Q: The target is bacterial copper resistance protein C: MLLNRTSFVTLFAAGMLVSALAQAHPKLVSSTPAEGSEGAAPAKIELHFSENLVTQFSGAKLVMTAMPGMEHSPMAVKAAVSGGGDPKTMVITPASPLTAGTYKVDWRAVSSDTHPITGSVTFKVK

The starting binder is: GNNPFYAIESFAKLFGFDEDDLVDFLLEGYRKGNKEYIALYSYLAENGIEELKSEEEAVKLFSEKKGDKAERIIRKFKEDYEEFRRKKLAAQ

The predicted pose of the binder on its target:
Amino acid sequence: MLLNRTSFVTLFAAGMLVSALAQAHPKLVSSTPAEGSEGAAPAKIELHFSENLVTQFSGAKLVMTAMPGMEHSPMAVKAAVSGGGDPKTMVITPASPLTAGTYKVDWRAVSSDTHPITGSVTFKVK
Amino acid sequence: GNNPFYAIESFAKLFGFDEDDLVDFLLEGYRKGNKEYIALYSYLAENGIEELKSEEEAVKLFSEKKGDKAERIIRKFKEDYEEFRRKKLAAQ
């Protein structure tokens, strides 16, 4: 018996389900410093994702959005972006020790089989 | 430098592309084993894309790698990107 259109659709849907699982977007699982935290100046910022990253297209920028007592327009903060040895980890290393203030990390995470995802993490340094 | 966030931003700005569509386009080629456009992106990203002010400067810089073929490669890259965008919009 030839597979009817219903059976073909079922096979196609099962294939799409597998493809959808394989195309899950990278998600930010955790960060150090954590979102919304306040603490000492970190020597590095770590972002941990749910998927292996394509390092050629995955990166982040670091900006300062406030000094103590005064918010301001985002000011770029020099930082290097690197892998963390773990292919799911992005490391942001400030070029100089961070001063007290509010910081935002704007990130782009790309895996080999999904659409790029962007997001941010905000933290404060005392 | 070696920060893909700024490299993608600069590349997209230079050519008038959308950043996410640019990444999707390059990633499509990467997944299919098409090395030509990712080589263009990588060379410019590694060699000062953030400092370029025009497409002419990009052609000049890429000519260090591809000689007189650089302009044709960049022109075809732009045409293929625009076709990718048109197909994406038509599927909405």
């Amino acid at each position: 018996m030839l597979l009817n259109r219903t059976s073909f659709v079922t096979l196609f849907a099962a294939g799409m389900l597998v493809s959808a699982l394989a195309q899950a977007h990278p998600k930010l699982v955790s960060s150090t410093p954590a979102e919304g935290s306040e603490g000492a100046a970190p020597a590095k910022i770590e972002l941990h994702f749910s998927e292996n990253l394509v390092t050629q297209f995955s990166g982040a920028k670091l900006v300062m959005t406030a000094m103590p007592g005064m918010e301001h327009s985002p000011m770029a903060v020099k930082a290097a972006v690197s892998g963390g040895g773990d292919p799911k980890t992005m490391v942001i290393t400030p070029a100089s020790p961070l001063t007290a203030g509010t910081y935002k990390v704007d990130w782009r995470a790309v895996s080999s089989d999904t659409h790029p995802i962007t997001g941010s993490v905000t933290f404060k340094v005392k | 430098g070696n920060n893909p966030f700024y490299a993608i931003e600069s590349f997209a700005k230079l050519f008038g592309f959308d950043e996410d569509d640019l990444v999707d386009f390059l990633l499509e080629g990467y997944r299919k084993g098409n090395k030509e456009y990712i080589a263009l992106y990588s060379y410019l990203a590694e060699n000062g894309i953030e400092e370029l002010k025009s497409e002419e400067e990009a052609v000049k810089l890429f000519s260090e790698k591809k000689g007189d073929k650089a302009e044709r490669i960049i022109r075809k890259f732009k045409e293929d990107y625009e076709e990718f965008r048109r197909k994406k919009l038509a599927a909405q």

A: Every structure here is a computed model of target and binder, and every outcome a prediction rather than a measurement.

Q: The first round mutates the binder with I8V and L26A. Its I8, in helix 1, grazes target F57 and R108, while L26, in helix 2, rests against F57. Is the variant predicted to bind more tightly than its parent?

A: No, far less tightly. A26 still meets F57, but binder D20 loses its salt bridge to target R108. The smaller side chains probably enclose F57 less well. The parent stays unless a variant beats it.

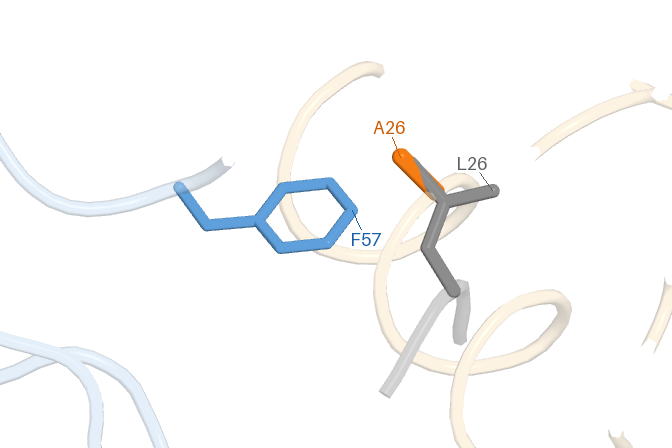
L26A beside target F57, with the old side chain gray, the new one orange and target residues blue. In every panel, a dashed line is a polar contact in that particular model; a bond that most other predictions lack is treated as absent in the text.

Q: In helix 1, F5 lies on target strand residues G59, A60 and K61, and Y6 touches K61. What happens with F5Y and Y6D?

A: Predicted binding gets weaker. Y5 additionally reaches target D106, W107 and R108, but D6 hardly meets K61 and binder D20 loses its salt bridge. Those losses may outweigh the added contact.

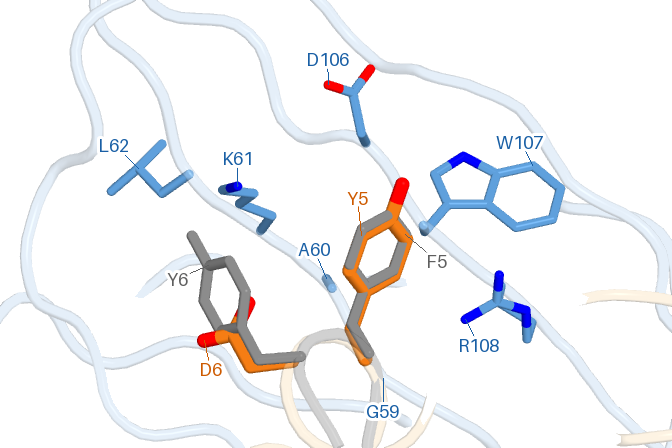
F5Y and Y6D with target G59 to L62 and D106 to R108.

Q: P4, in helix 1, sits against target loop residues Q56, F57 and S58. Y41, in helix 3, touches F57 and hydrogen-bonds to the Q56 backbone. What's the likely effect of P4I with Y41S?

A: Likely a large loss, and no reliable binding pose emerges. Giving up both proline's rigidity and tyrosine's reach may release this loop.

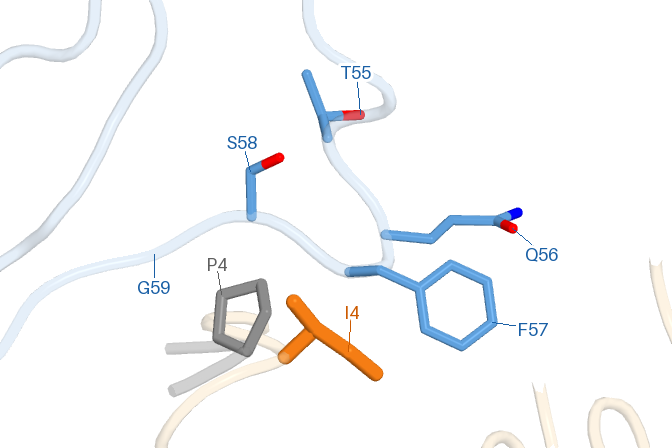
P4I with target T55 to G59.

Q: Are F5H, Y6E, I8K and L26M favourable together? F5 and Y6 meet the target's K61 strand, I8 skims target F57, and L26 leans on it.

A: No, strongly unfavourable in the prediction, with no dependable pose. Polar and charged groups may suit these packing sites poorly.

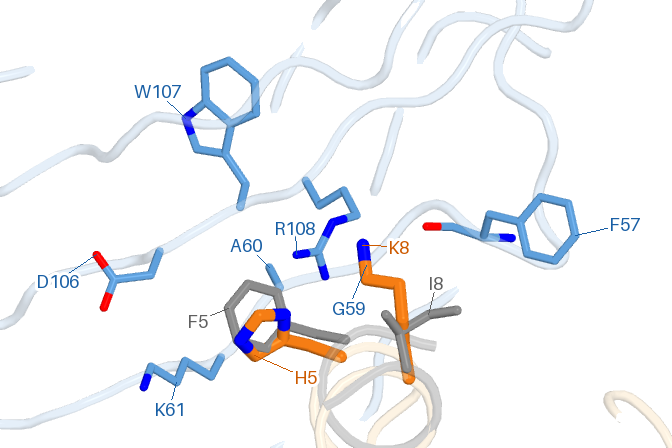
F5H and I8K overlaid on the parent's pose, near target F57, K61 and R108.

Q: Next come F5L, Y6D, E19L and I38Y. F5 and Y6 touch target K61, E19 in helix 2 pairs with target R108, and I38 in helix 3 contacts F57. Is modelled binding tighter?

A: No, much weaker. Binder D6 and E9 form salt bridges to K61, and Y38 hydrogen-bonds to target Q56. But L19 cannot pair with R108, binder P4 leaves F57 and S58, and Y41 loses its hydrogen bond. The new interactions apparently cannot replace the old.

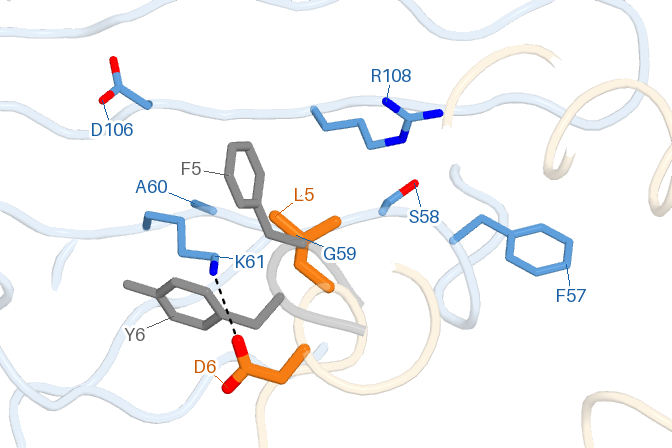
F5L and Y6D with target F57 to K61, D106 and R108.

Q: What happens if the same pair on the target's K61 strand takes F5P and Y6I?

A: Predicted binding is roughly unchanged, so the parent stays. The binder shifts: P5 meets target G59 and V81, I6 has no lasting contact, and E19 pairs with K61. The new arrangement may offset what is lost, including binder N3's hydrogen bond to A60.

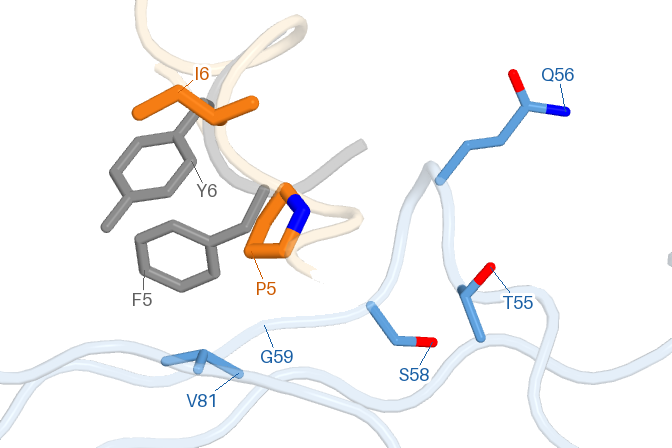
F5P and Y6I near target G59 and V81, with the parent overlaid on the new pose.

Q: Binder loop residue N3 hydrogen-bonds to the target's A60 backbone. In helix 2, D24 bonds to target H115 and R31 to the S112 backbone, while I38 touches F57. What's the likely effect of N3T, D24Q, R31N and I38K?

A: Likely a large loss. T3 keeps contact with target V81, N31 only brushes S112, and Q24 and K38 disengage. The missing hydrogen bonds and packing plausibly share the blame.

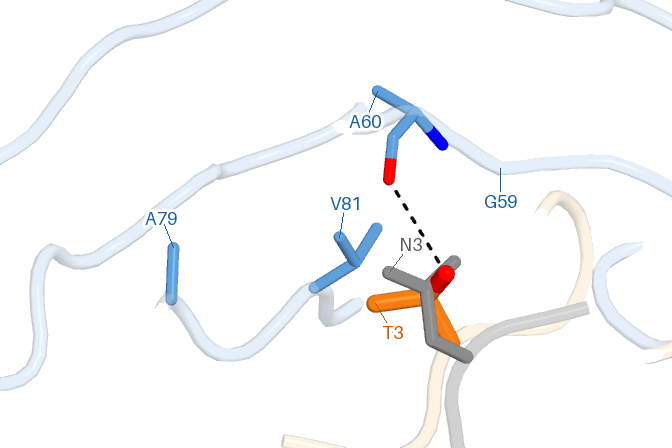
N3T with target G59, A60, A79 and V81.

Q: Is combining N3Y, F5D, L26F and Y30F favourable? N3 and F5 hold the target's A60 strand, L26 meets F57, and Y30 in helix 2 has no stable contact.

A: No, it is predicted to be very unfavourable, and the binder cannot be placed reliably. Charge at position 5 or bulk at 3 and 26 could spoil the fit.

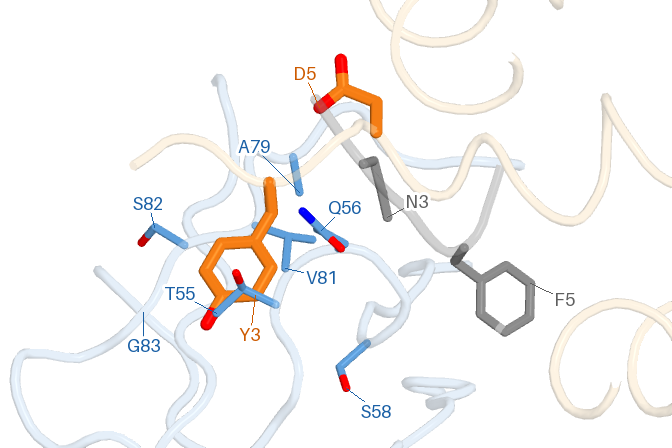
N3Y and F5D overlaid on the parent's pose, near target Q56, S58 and V81.

Q: P4 lies on the target's F57 loop, Y6 on K61, and R31 on S112 and D113; binder loop residue G16 makes no steady contact. Do P4K, Y6F, G16D and R31K tighten predicted binding?

A: No, they loosen it greatly. The pose moves, leaving K4 skimming target T55 and Q56, F6 on A80 and V81, and K31 bonded to T114. Binder N3 loses its A60 bond and F5 slips off A60 and K61, which probably contributes.

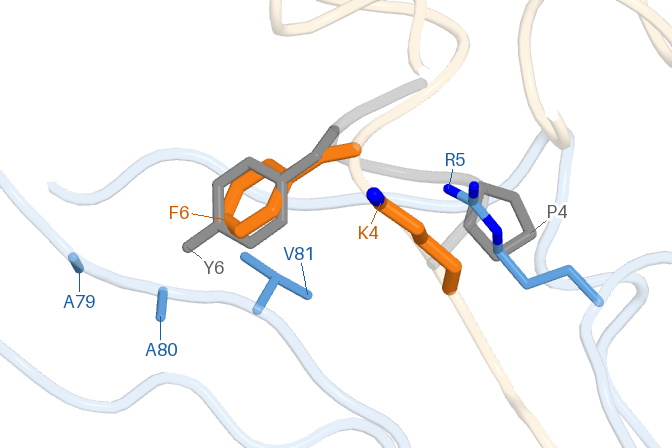
P4K and Y6F near target A79 to V81, with the parent overlaid on the new pose.

Q: What happens with N3L and D24M, which replace the hydrogen-bond partners of target A60 and H115?

A: Predicted binding gets much weaker, with no trustworthy pose. Neither hydrophobic side chain can reproduce those bonds, suggesting that at least one matters.

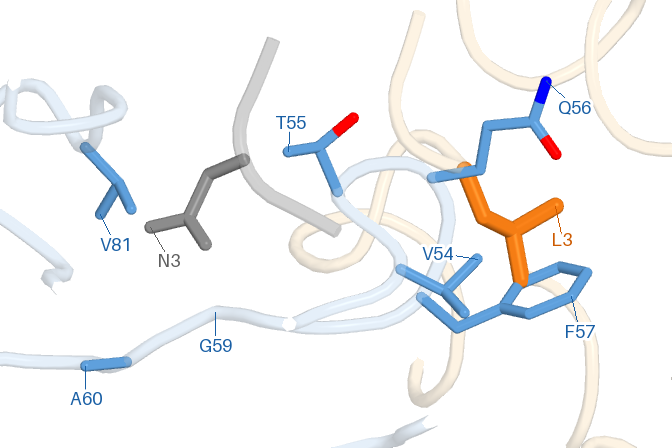
N3L overlaid on the parent's pose, near target G59, A60 and V81.

Q: What's the likely effect of P4D, D24E, G29E and K35Y? P4 touches the target's F57 loop and D24 its H115; G29 in helix 2 and K35 in helix 3 lack steady contacts.

A: Likely a large loss, with the placement uncertain. Putting a charge where proline packs is one possible cause.

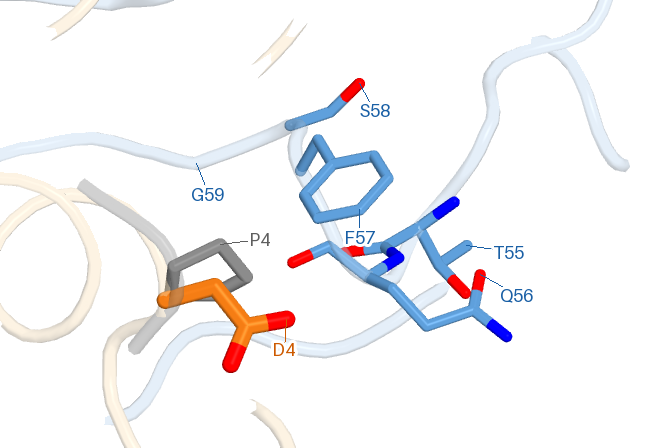
P4D with target T55 to G59.

Q: F5 covers target G59 to K61, and V23 in helix 2 nestles among target F57, V110 and P116. Is F5L with V23Q favourable?

A: No, the prediction is strongly unfavourable and gives no convincing complex. Glutamine's amide may be poorly satisfied in that hydrophobic patch, though F5L could also contribute.

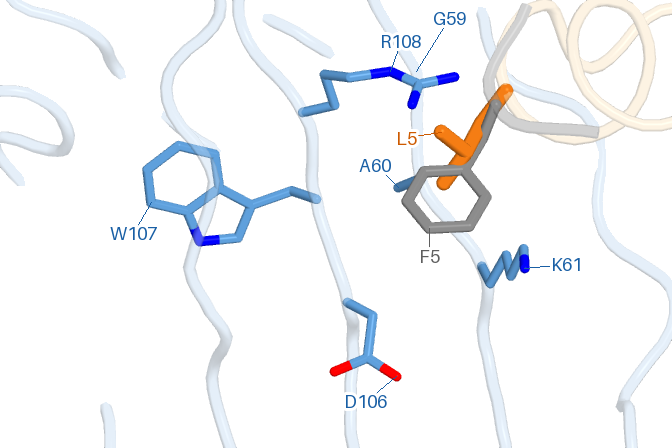
F5L with target G59 to K61 and D106 to R108.

Q: Binder loop residue N2 brushes target V81, F5 and Y6 meet K61, and E19 pairs with R108. Do N2W, F5K, Y6V and E19M give tighter modelled binding?

A: No, far weaker, without a settled pose. Adding a positive charge and removing a negative one probably suits K61 and R108 badly.

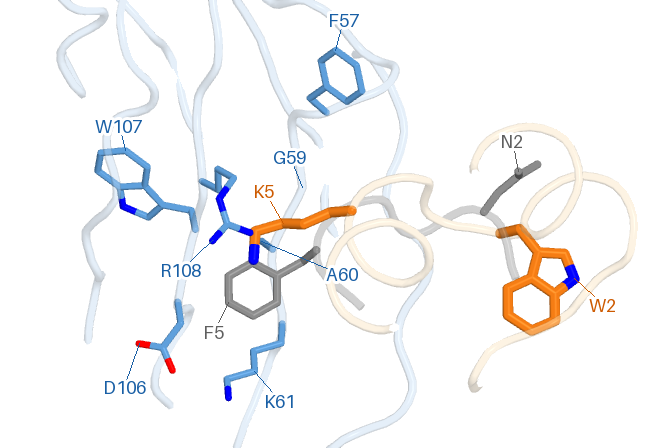
F5K and N2W overlaid on the parent's pose, near target F57, K61 and R108.

Q: D80 and E82, in binder helix 5, have no steady target contact. What happens with D80S and E82R?

A: Predicted binding improves greatly, and this becomes the parent. Neither new residue engages the target. Binder Y30 now meets target V54 and F57, V23 trades V110 for R108, and D24 stops packing against H115. The effect may be indirect, through the binder's fold or charge; the contacts don't establish how.

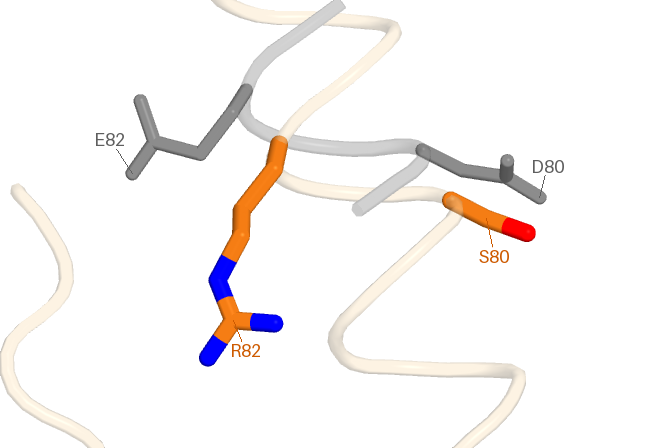
D80S and E82R, with no target residue close enough to draw.

Q: In this parent, F5 also reaches target D106 and W107. Along helix 2, E19 pairs with R108, V23 touches R108 and P116, and L27 touches V110. What's the likely effect of F5M, E19K, V23P and L27M?

A: Likely a large loss, with no clear binding position. Lysine could repel R108, and proline could distort helix 2.

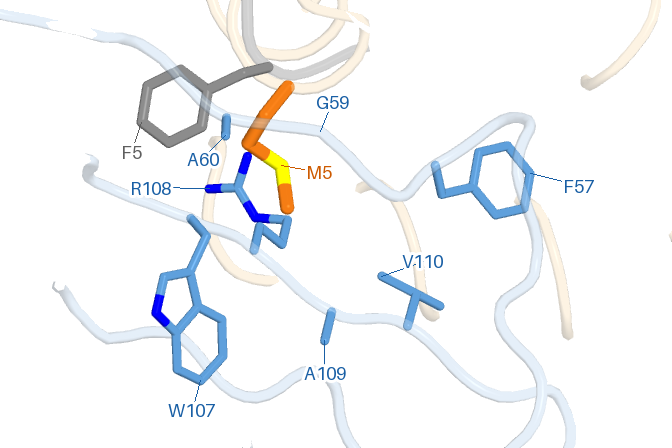
F5M overlaid on the parent's pose, near target G59, A60, W107 and R108.

Q: Are P4Q and F5W favourable? P4 spans target Q56 to S58, and F5 lies across the K61 and W107 strands.

A: No, they are predicted to be unfavourable. W5 keeps those contacts and adds R108, and binder N2 and N3 gain hydrogen bonds to the target backbone. However, Q4 touches only Q56 and binder I8 leaves F57, so poorer coverage of that loop may be responsible.

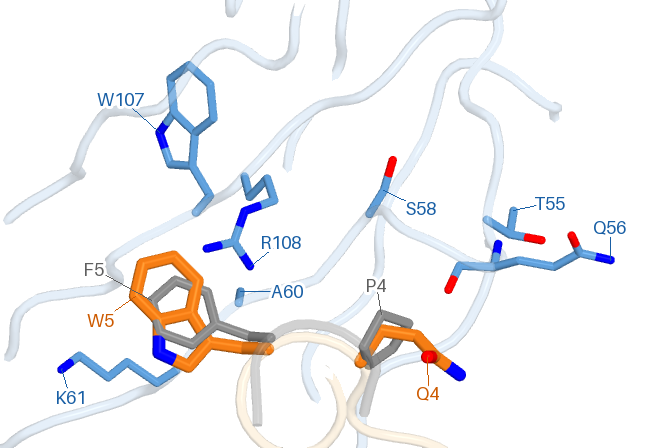
F5W and P4Q with target Q56, S58, K61, W107 and R108.

Q: P4, Y30 and Y41 surround target F57, and Y6 touches K61. Is a variant with P4K, Y6K, Y30F and Y41D expected to bind more tightly?

A: No, far less tightly, and its pose is unreliable. The enclosure around F57 may break down, and K6 may repel K61.

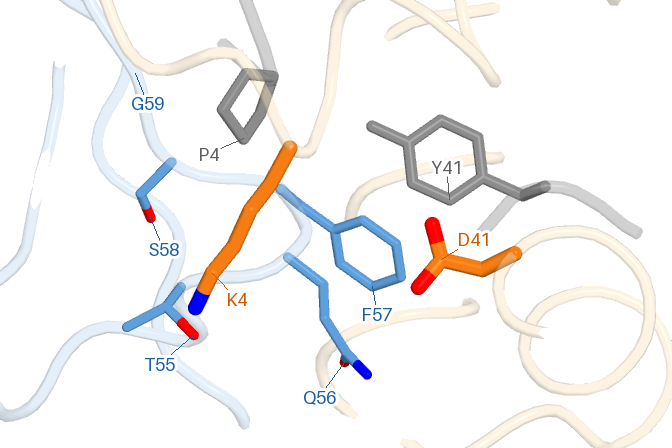
P4K and Y41D overlaid on the parent's pose, near target T55 to G59.

Q: What happens with P4V and F5L, where P4 meets the target's F57 loop and F5 the neighbouring strands?

A: Computed binding gets much weaker. V4 keeps proline's partners and L5 most of phenylalanine's, but binder Y41 loses its Q56 hydrogen bond and N3 leaves target V81. Shape seems to matter here beyond hydrophobicity.

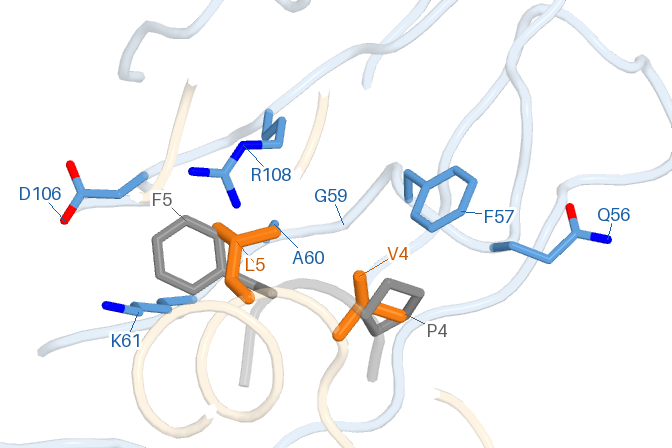
F5L and P4V with target Q56, F57, G59 to K61 and R108.

Q: What's the likely effect of G29L, Y37H, A39S and R82E? These binder positions, in helices 2, 3 and 5, have no persistent target contact.

A: Likely a gain, and this becomes the parent. The new residues also stay off the target, but binder L27 now reaches target P116 and S42 hydrogen-bonds to Q56. The helices may settle differently, though no single mutation can be credited.

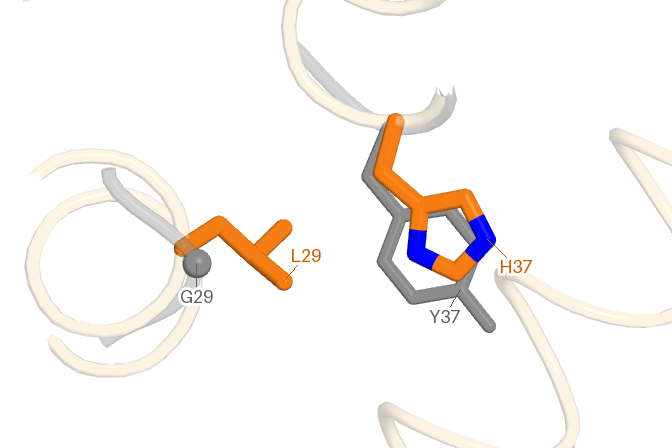
G29L and Y37H, with no target residue close enough to draw.

Q: Which design is best overall?

A: This last parent, predicted to bind far better than the start. It carries G29L, Y37H, A39S and D80S, with position 82 back to glutamate: GNNPFYAIESFAKLFGFDEDDLVDFLLELYRKGNKEHISLYSYLAENGIEELKSEEEAVKLFSEKKGDKAERIIRKFKESYEEFRRKKLAAQ

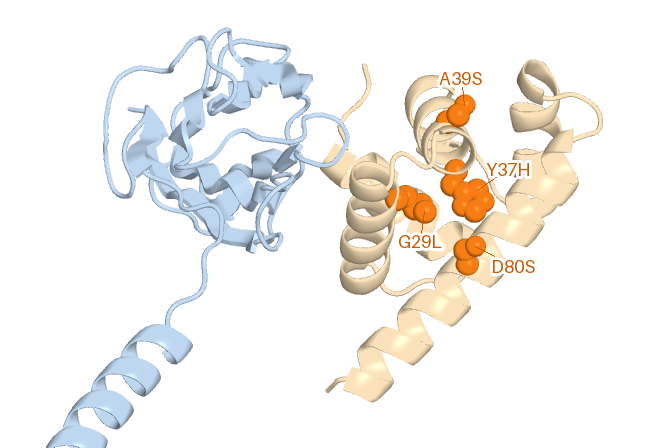
The final complex, with the target pale blue, the binder pale orange and side chains that differ from the start as orange spheres.

Q: What does this target want from a binder?

A: The predictions favour a hydrophobic and aromatic enclosure for target F57, supplied by binder P4, I8, L26, Y30 and Y41. Beside it, the rings of F5 and Y6 cover the target strands around K61, although proline and isoleucine together do about as well in a shifted pose. Aliphatic V23 and L27 cover the patch around target V110 and P116.

Around that core, the models favour acidic E19 and D20 facing target R108, and hydrogen bonds from binder N3 to A60, R31 to S112 and T114, and Y41 and S42 to Q56. Most of those hydrogen bonds go to the target's backbone, so side-chain reach probably matters.

Because mutations come in groups, individual preferences remain inferences. Still, the predictions argue against replacing P4, putting charge at position 5, shrinking the side chains around target F57, or removing the polar anchors. They favour preserving those interface residues and varying positions outside the contact surface, where both improving rounds make their changes.